Student: A cysteine sits at the center of the CGCGG motif, on a loop in the binding site. The target is a CGCGG family rSAM-modified RiPP protein from Halobacteria, possibly just one domain.

Target: MTTDSRPADHDRETPDSATDRVHDTSWSANLEHPRHAADRDLVVSEAVAAVEHTTAGHHVNLVTHGDHGHPETYLYDALAERFDGVAYEYVEQCGCGGHVTRVYVE

Starting minibinder: NNLSEEEFRRELLELVEEVMEEARDSDDVNLEKARSLAEEIYEYYFERGIDDEEFEYDIQILLRLMRHIVQNNPEVSESARRRYRRIARNQ

Structure prediction before any mutation:
Amino acid sequence: MTTDSRPADHDRETPDSATDRVHDTSWSANLEHPRHAADRDLVVSEAVAAVEHTTAGHHVNLVTHGDHGHPETYLYDALAERFDGVAYEYVEQCGCGGHVTRVYVE
Amino acid sequence: NNLSEEEFRRELLELVEEVMEEARDSDDVNLEKARSLAEEIYEYYFERGIDDEEFEYDIQILLRLMRHIVQNNPEVSESARRRYRRIARNQ
Repeated sequence: MTTDSRPADHDRETPDSATDRVHDTSWSANLEHPRHAADRDLVVSEAVAAVEHTTAGHHVNLVTHGDHGHPETYLYDALAERFDGVAYEYVEQCGCGGHVTRVYVE
Repeated sequence: NNLSEEEFRRELLELVEEVMEEARDSDDVNLEKARSLAEEIYEYYFERGIDDEEFEYDIQILLRLMRHIVQNNPEVSESARRRYRRIARNQ
């Protein structure tokens, strides 16, 4: 029947993913793929990675999948726990339907 | 459907570059997202040959963003708007 295990090692989780690369300018992290709709913990982990890989003096827009509702209900506590005193604000829901949180990296 | 899939994707990325330049002073978050998506699509699809269902999803997101950008940013030229409409007709 079905393969209960997936070869997760071969997905888009390569070292080259946008959230795993260092960004030395302001950018947007796309966290509204179908895999994100299926996995809110993945949204949080990739959001943290995006902030970790944004160079000081720049911001990252965390565009989270709309199926998880407003990110204040699940994401902001995780950001505050992971990053001491990080500045962020909710910006808007983008034309694509995702919710945009801007995180300012110092 | 007058464009091959590759031609459509290349035309879309060219439109993004044109619109980003025309609206370079705008603070519209859709522009920032479109730029980042276009960079990912270019890097993964055109440079590395990665073509999976998530890139098709990303293309559809980018089209949706461009619709909003064109509609909400008056500095976008009529030439770019016509180009968007032509590209969107092939979907």

Tutor: That cysteine is the target's C96, which the binder's third helix lies against. Every structure here, and every gain, loss or tie, is a computed estimate rather than a measurement.

Student: The first round changes E to D at position 54 and H to Y at position 68, both in helix 3. What happens?

Tutor: Predicted binding is much stronger, and both mutations enter the working design. The shorter D54 still salt-bridges to the target's R35 and touches its H33, though it nears the like-charged D16. Y68 packs on the target's G95 without the histidine's backbone hydrogen bond. These contacts don't explain the gain.

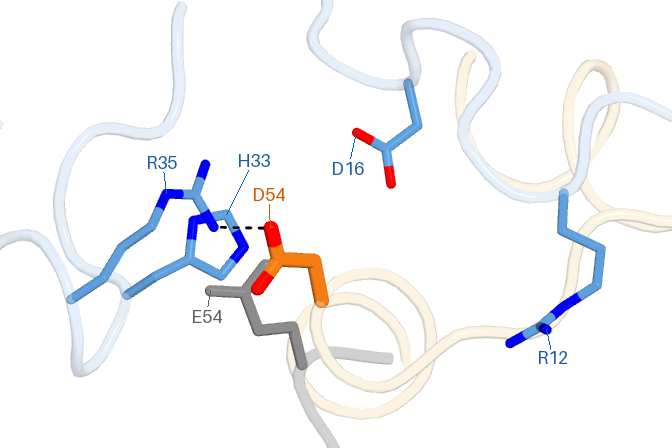
E to D at position 54 near the target's D16, H33 and R35, with the old side chain gray, the new one orange and target residues blue. In every panel, a dashed line is a polar contact in that particular model; the description keeps to bonds found in a majority of the models.

Student: What about D to Y at loop position 27, with S to E at position 36 in helix 2?

Tutor: The calculation strongly disfavors the pair. D27 only grazes the target's R102, and Y27 finds no lasting partner. E36 adds contacts with the target's W27 and S28, but the binder's E32 loses its hydrogen bond to the target's H59. The longer side chain may disturb the fit.

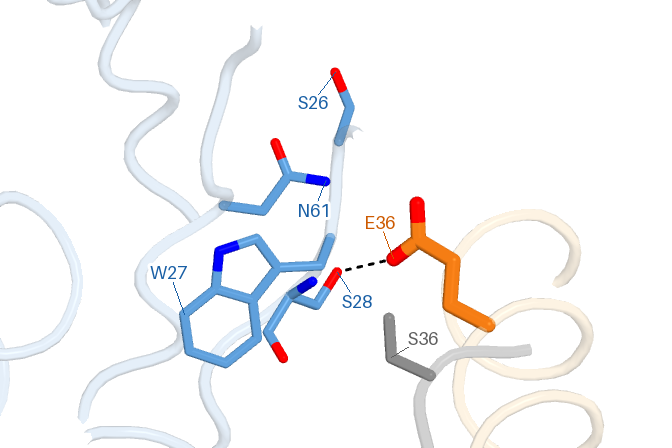
S to E at position 36, beside the target's W27 and S28.

Student: And K to H at position 33, in helix 2?

Tutor: That is predicted to stabilize the complex, so it stays. The lysine salt-bridges to the target's E32 and packs on its V63 and C96. Histidine hydrogen-bonds to that glutamate and nestles against S28, N30 and V63. A compact polar ring seems to suit this partly polar surface better than a long chain.

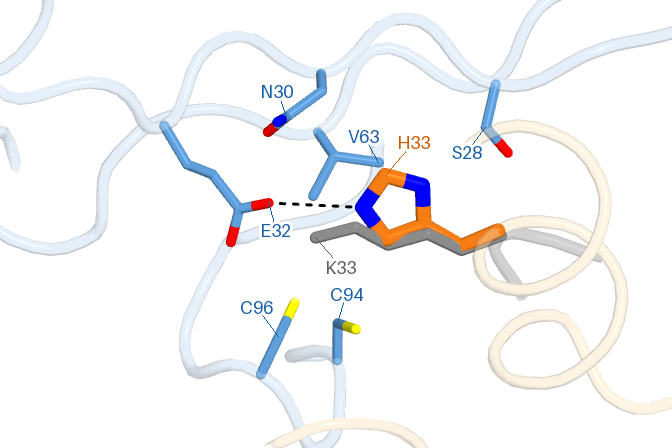
K to H at position 33, among the target's S28, N30, E32 and V63.

Student: Suppose we go back from D to E at position 54?

Tutor: Predicted binding is about the same, and D54 remains. Either acid reaches the target's R35 and packs on its H33. This hints that Y68 supplied the earlier gain, although the background has since changed.

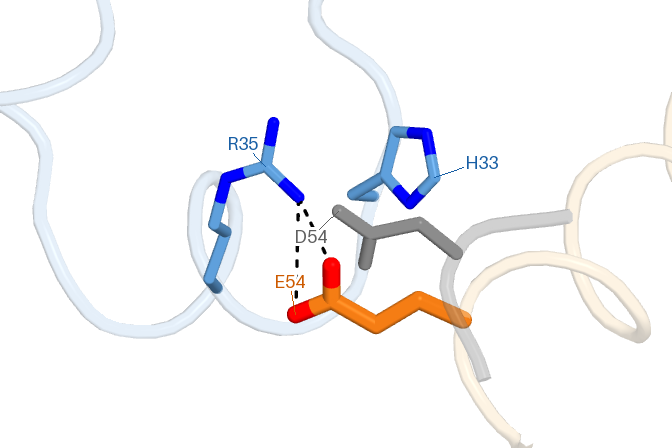
D to E at position 54, with the target's H33 and R35.

Student: Next come E to Q at position 32 in helix 2 and Y to D at position 57 in helix 3.

Tutor: This design is less likely to bind, by the model. Q32 keeps hydrogen bonds to the target's H59 and N61, but its salt bridge with R102 becomes a neutral hydrogen bond. D57 touches the target's P34 but, unlike tyrosine, misses its H33. Losing either the charge or the ring could be responsible.

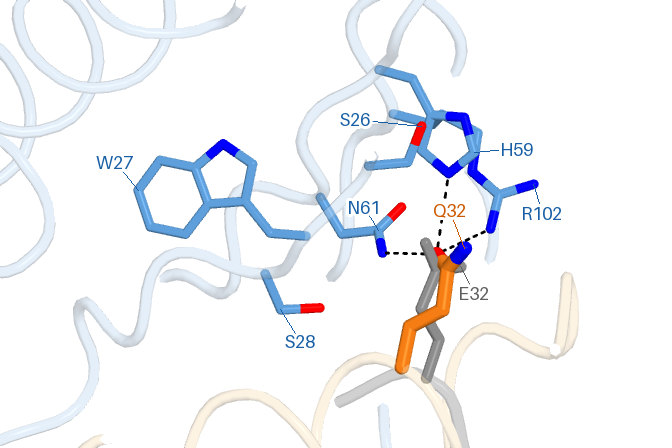
E to Q at position 32, facing the target's H59, N61 and R102.

Student: How does E to K at position 40, in helix 2, fare?

Tutor: The calculation is essentially indifferent, so it isn't kept. Glutamate packs on the target's A18 and pairs with R21, whereas lysine just brushes S17 and A18. That salt bridge appears dispensable.

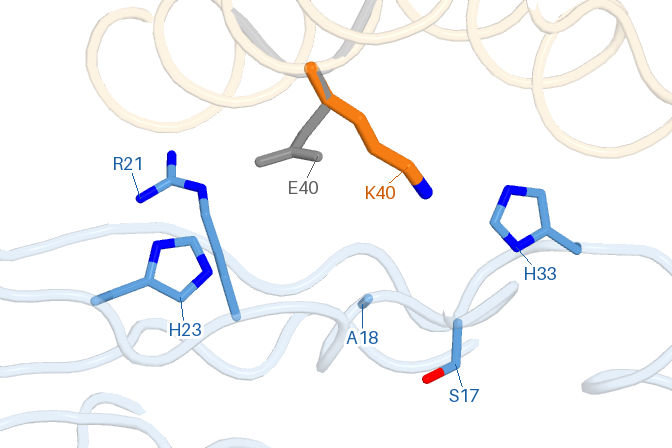
E to K at position 40, near the target's S17, A18 and R21.

Student: Along the same helix, what about Y to M at position 42?

Tutor: It is predicted to destabilize the complex. Neither residue holds a contact with the target, yet the binder shifts, and its V29 slips off the target's N61 and E92. Tyrosine may support the binder's own structure.

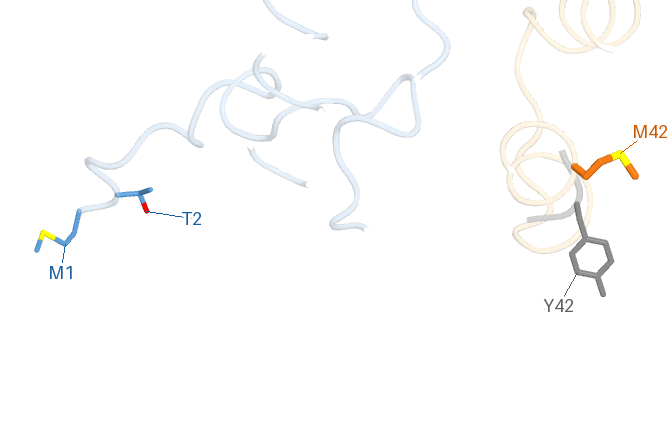
Y to M at position 42, shown with the target's M1 and T2.

Student: Now N to F at position 30 and E to Q at position 43, both in helix 2?

Tutor: Predicted binding is far weaker. The binder's N30 hydrogen-bonds to the target's E92 and G95 backbone. Phenylalanine packs on E92 and C94 but cannot replace those bonds. Q43 also trades a salt bridge with the target's R21 for a hydrogen bond, so the blame is uncertain.

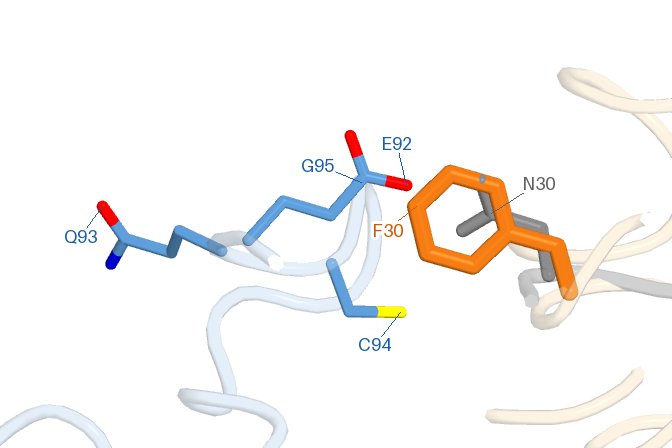
N to F at position 30, beside the target's E92, C94 and G95.

Student: What of E to R at position 40, with F to V at position 55 in helix 3?

Tutor: The calculation favors these, and both join the working design. R40 gives up the bridge to the target's R21 and only skims S17, A18 and T19. Position 55 has no stable target contact either way. The binder's Y44 and R48 now engage the target's D20, but neither mutation can be credited alone.

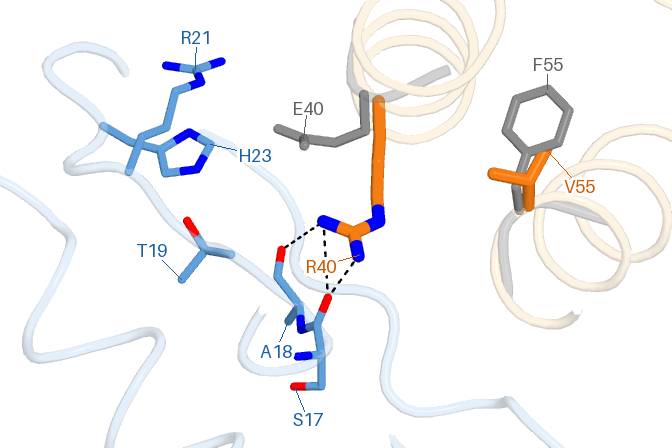
E to R at position 40 and F to V at position 55, with the target's S17, A18, T19 and R21.

Student: Then R to Y at position 40 and D to W at position 58, in helix 3?

Tutor: By the model, this is much less likely to bind, and no reliable binding arrangement emerges. D58 hydrogen-bonds to the target's N30 and H33, while R40 makes only glancing contact. Forcing tryptophan into that polar spot is a plausible cause, though tyrosine may contribute.

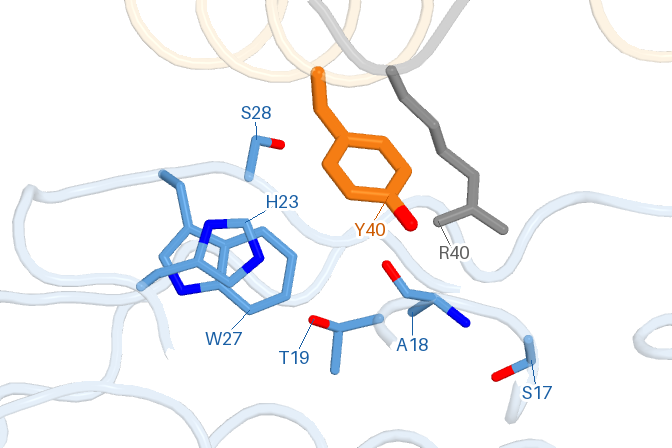
R to Y at position 40, overlaid on the earlier design's pose near the target's S17, A18 and T19.

Student: How about E to D at position 17 in helix 1, with S to I at position 36?

Tutor: Predicted binding weakens. Neither acid at 17 engages the target. Isoleucine packs on the target's W27 and S28 but lacks serine's hydrogen bond to the S28 backbone, and the binder moves. Both larger replacements at 36 suggest limited room, though each has a companion mutation.

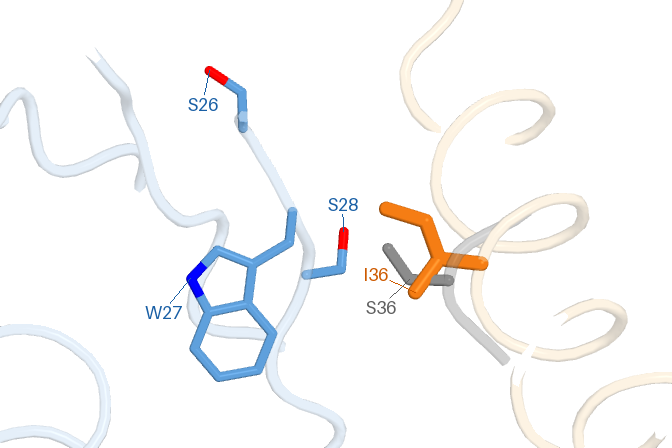
S to I at position 36, against the target's W27 and S28.

Student: In helix 3, what do I to E at position 61 and V to D at position 70 do?

Tutor: They are disfavored by the calculation. I61 packs on the target's E32 and C96. Glutamate gains a hydrogen bond to the target's N30 but brings negative charge beside that E32, probably at a cost. Position 70 has no steady target partner, though aspartate could unsettle the helix.

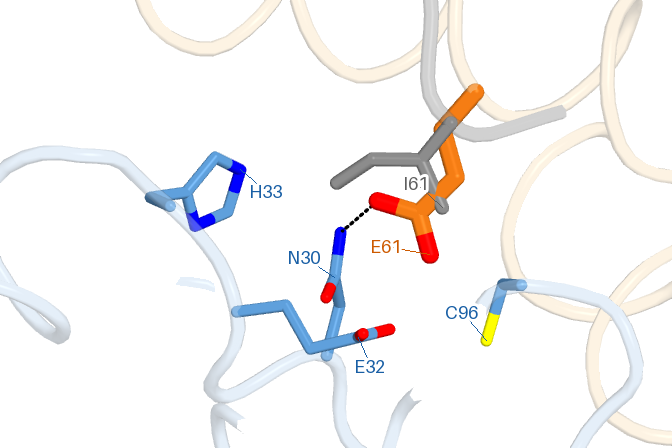
I to E at position 61, among the target's N30, E32 and C96.

Student: And R to N at position 40 alone?

Tutor: Predicted binding hardly changes, and R40 stays. Asparagine merely grazes the target's A18 and R21, and the binder's Y44 and R48 let go of its D20. So neither those contacts nor arginine looks essential, which hints at a role for V55 in the earlier gain.

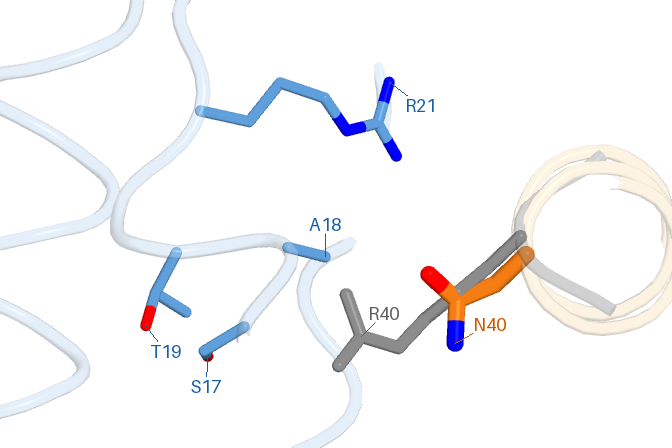
R to N at position 40, near the target's S17, A18, T19 and R21.

Student: What about E to T at position 47, in helix 2?

Tutor: The calculation finds no real difference, so it is set aside. Neither side chain makes lasting contact with the target.

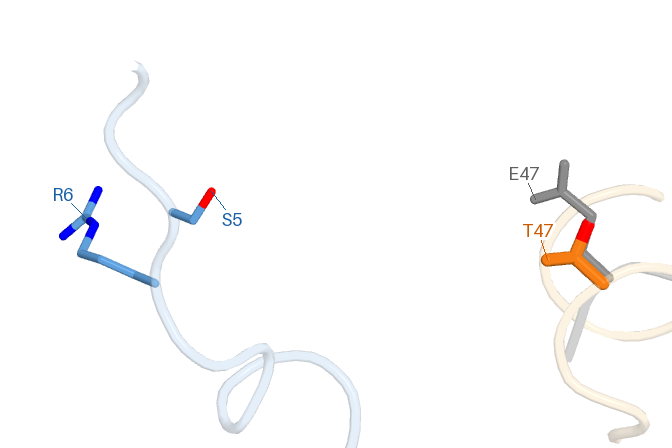
E to T at position 47, shown with the target's S5 and R6.

Student: Suppose we change L to R at position 37 in helix 2 and L to W at position 65 in helix 3?

Tutor: They are predicted to destabilize the complex severely, and the model cannot place the binder with confidence. L37 rests on the target's N30, and L65 on its C94, G95 and C96. Added charge or bulk may spoil this close packing.

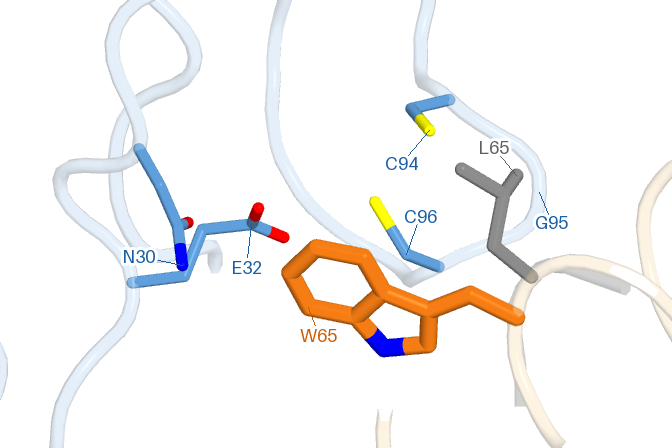
L to W at position 65, overlaid on the earlier design's pose beside the target's C94, G95 and C96.

Student: What follows from V to G at position 29 in helix 2, with I to Q at position 61?

Tutor: Much weaker predicted binding. V29 covers the target's N61, V91, E92 and V100, whereas glycine scarcely reaches E92 and may loosen the helix. Q61 hydrogen-bonds to the target's N30 and E32 but leaves C96. Both mutations remove nonpolar packing, which new hydrogen bonds apparently cannot replace.

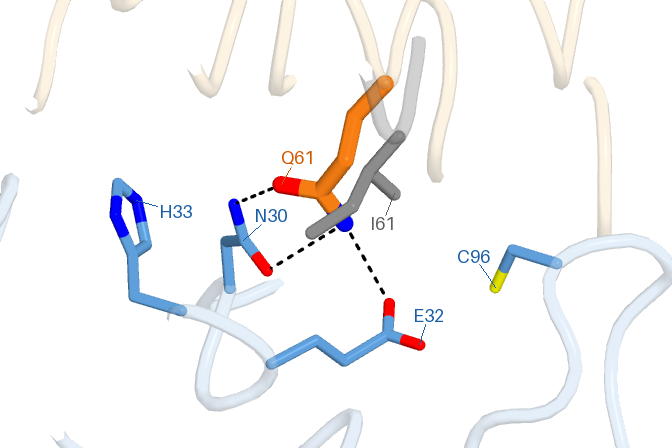
I to Q at position 61, with the target's N30, E32 and C96.

Student: And E to D at position 47, with D to N at position 54?

Tutor: Predicted binding holds level, and neither is adopted. Position 47 still lacks a target partner. N54 keeps its contacts with the target's H33 and hydrogen-bonds to R35 in place of the salt bridge, so charge seems optional there.

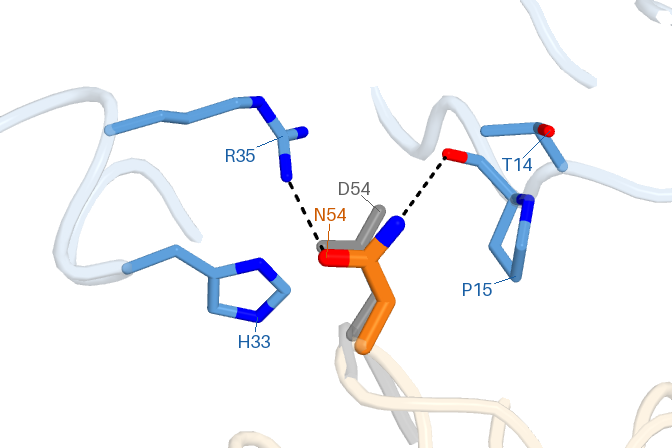
D to N at position 54, beside the target's H33 and R35.

Student: What about N to E at position 30 and H to R at position 33?

Tutor: The calculation heavily disfavors them. E30 loses the asparagine's hydrogen bonds and faces the like-charged E92 of the target. R33 salt-bridges to the target's E32, as lysine does, but loses histidine's hydrogen bond to S28 and packing on N30. Either change could hurt.

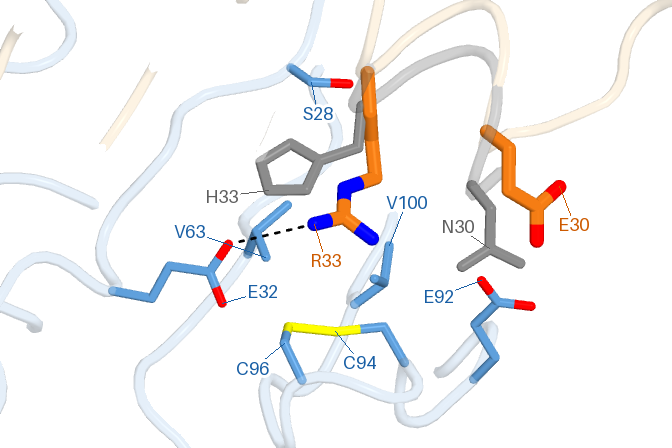
H to R at position 33 and N to E at position 30, near the target's S28, E32, V63 and E92.

Student: Which design comes out best?

Tutor: The one carrying H33, R40, D54, V55 and Y68. Its predicted binding is far stronger than the starting design's, and its interface is modelled with confidence.

Final design: NNLSEEEFRRELLELVEEVMEEARDSDDVNLEHARSLAERIYEYYFERGIDDEDVEYDIQILLRLMRYIVQNNPEVSESARRRYRRIARNQ

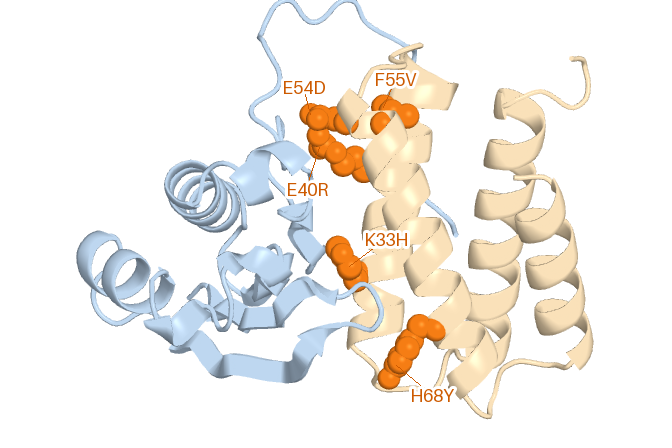
The final complex, with the target pale blue, the binder pale orange and side chains that differ from the start as orange spheres.

Student: So what does this target want from a binder?

Tutor: The predictions favor helix 2 lying on the target's strands and helix 3 against its cysteine loop. On the binder, they favor compact nonpolar side chains at 29, 37, 61 and 65, a histidine at 33, and probably tyrosine at 68 over the target's G95.

They also favor keeping the binder's N30 for the target's E92 and G95, an acid at 32 for R102, a small serine at 36 for S28, and Y57 and D58 around the target's H33. Many of these preferences come from paired mutations and remain tentative.

Binder positions 40, 47 and 54 tolerate several polar residues, while Y42 seems worth keeping despite having no steady target contact. The predictions argue against acids beside the target's E32 or E92, extra bulk at binder positions 36, 58 or 65, and trading close nonpolar packing for hydrogen bonds.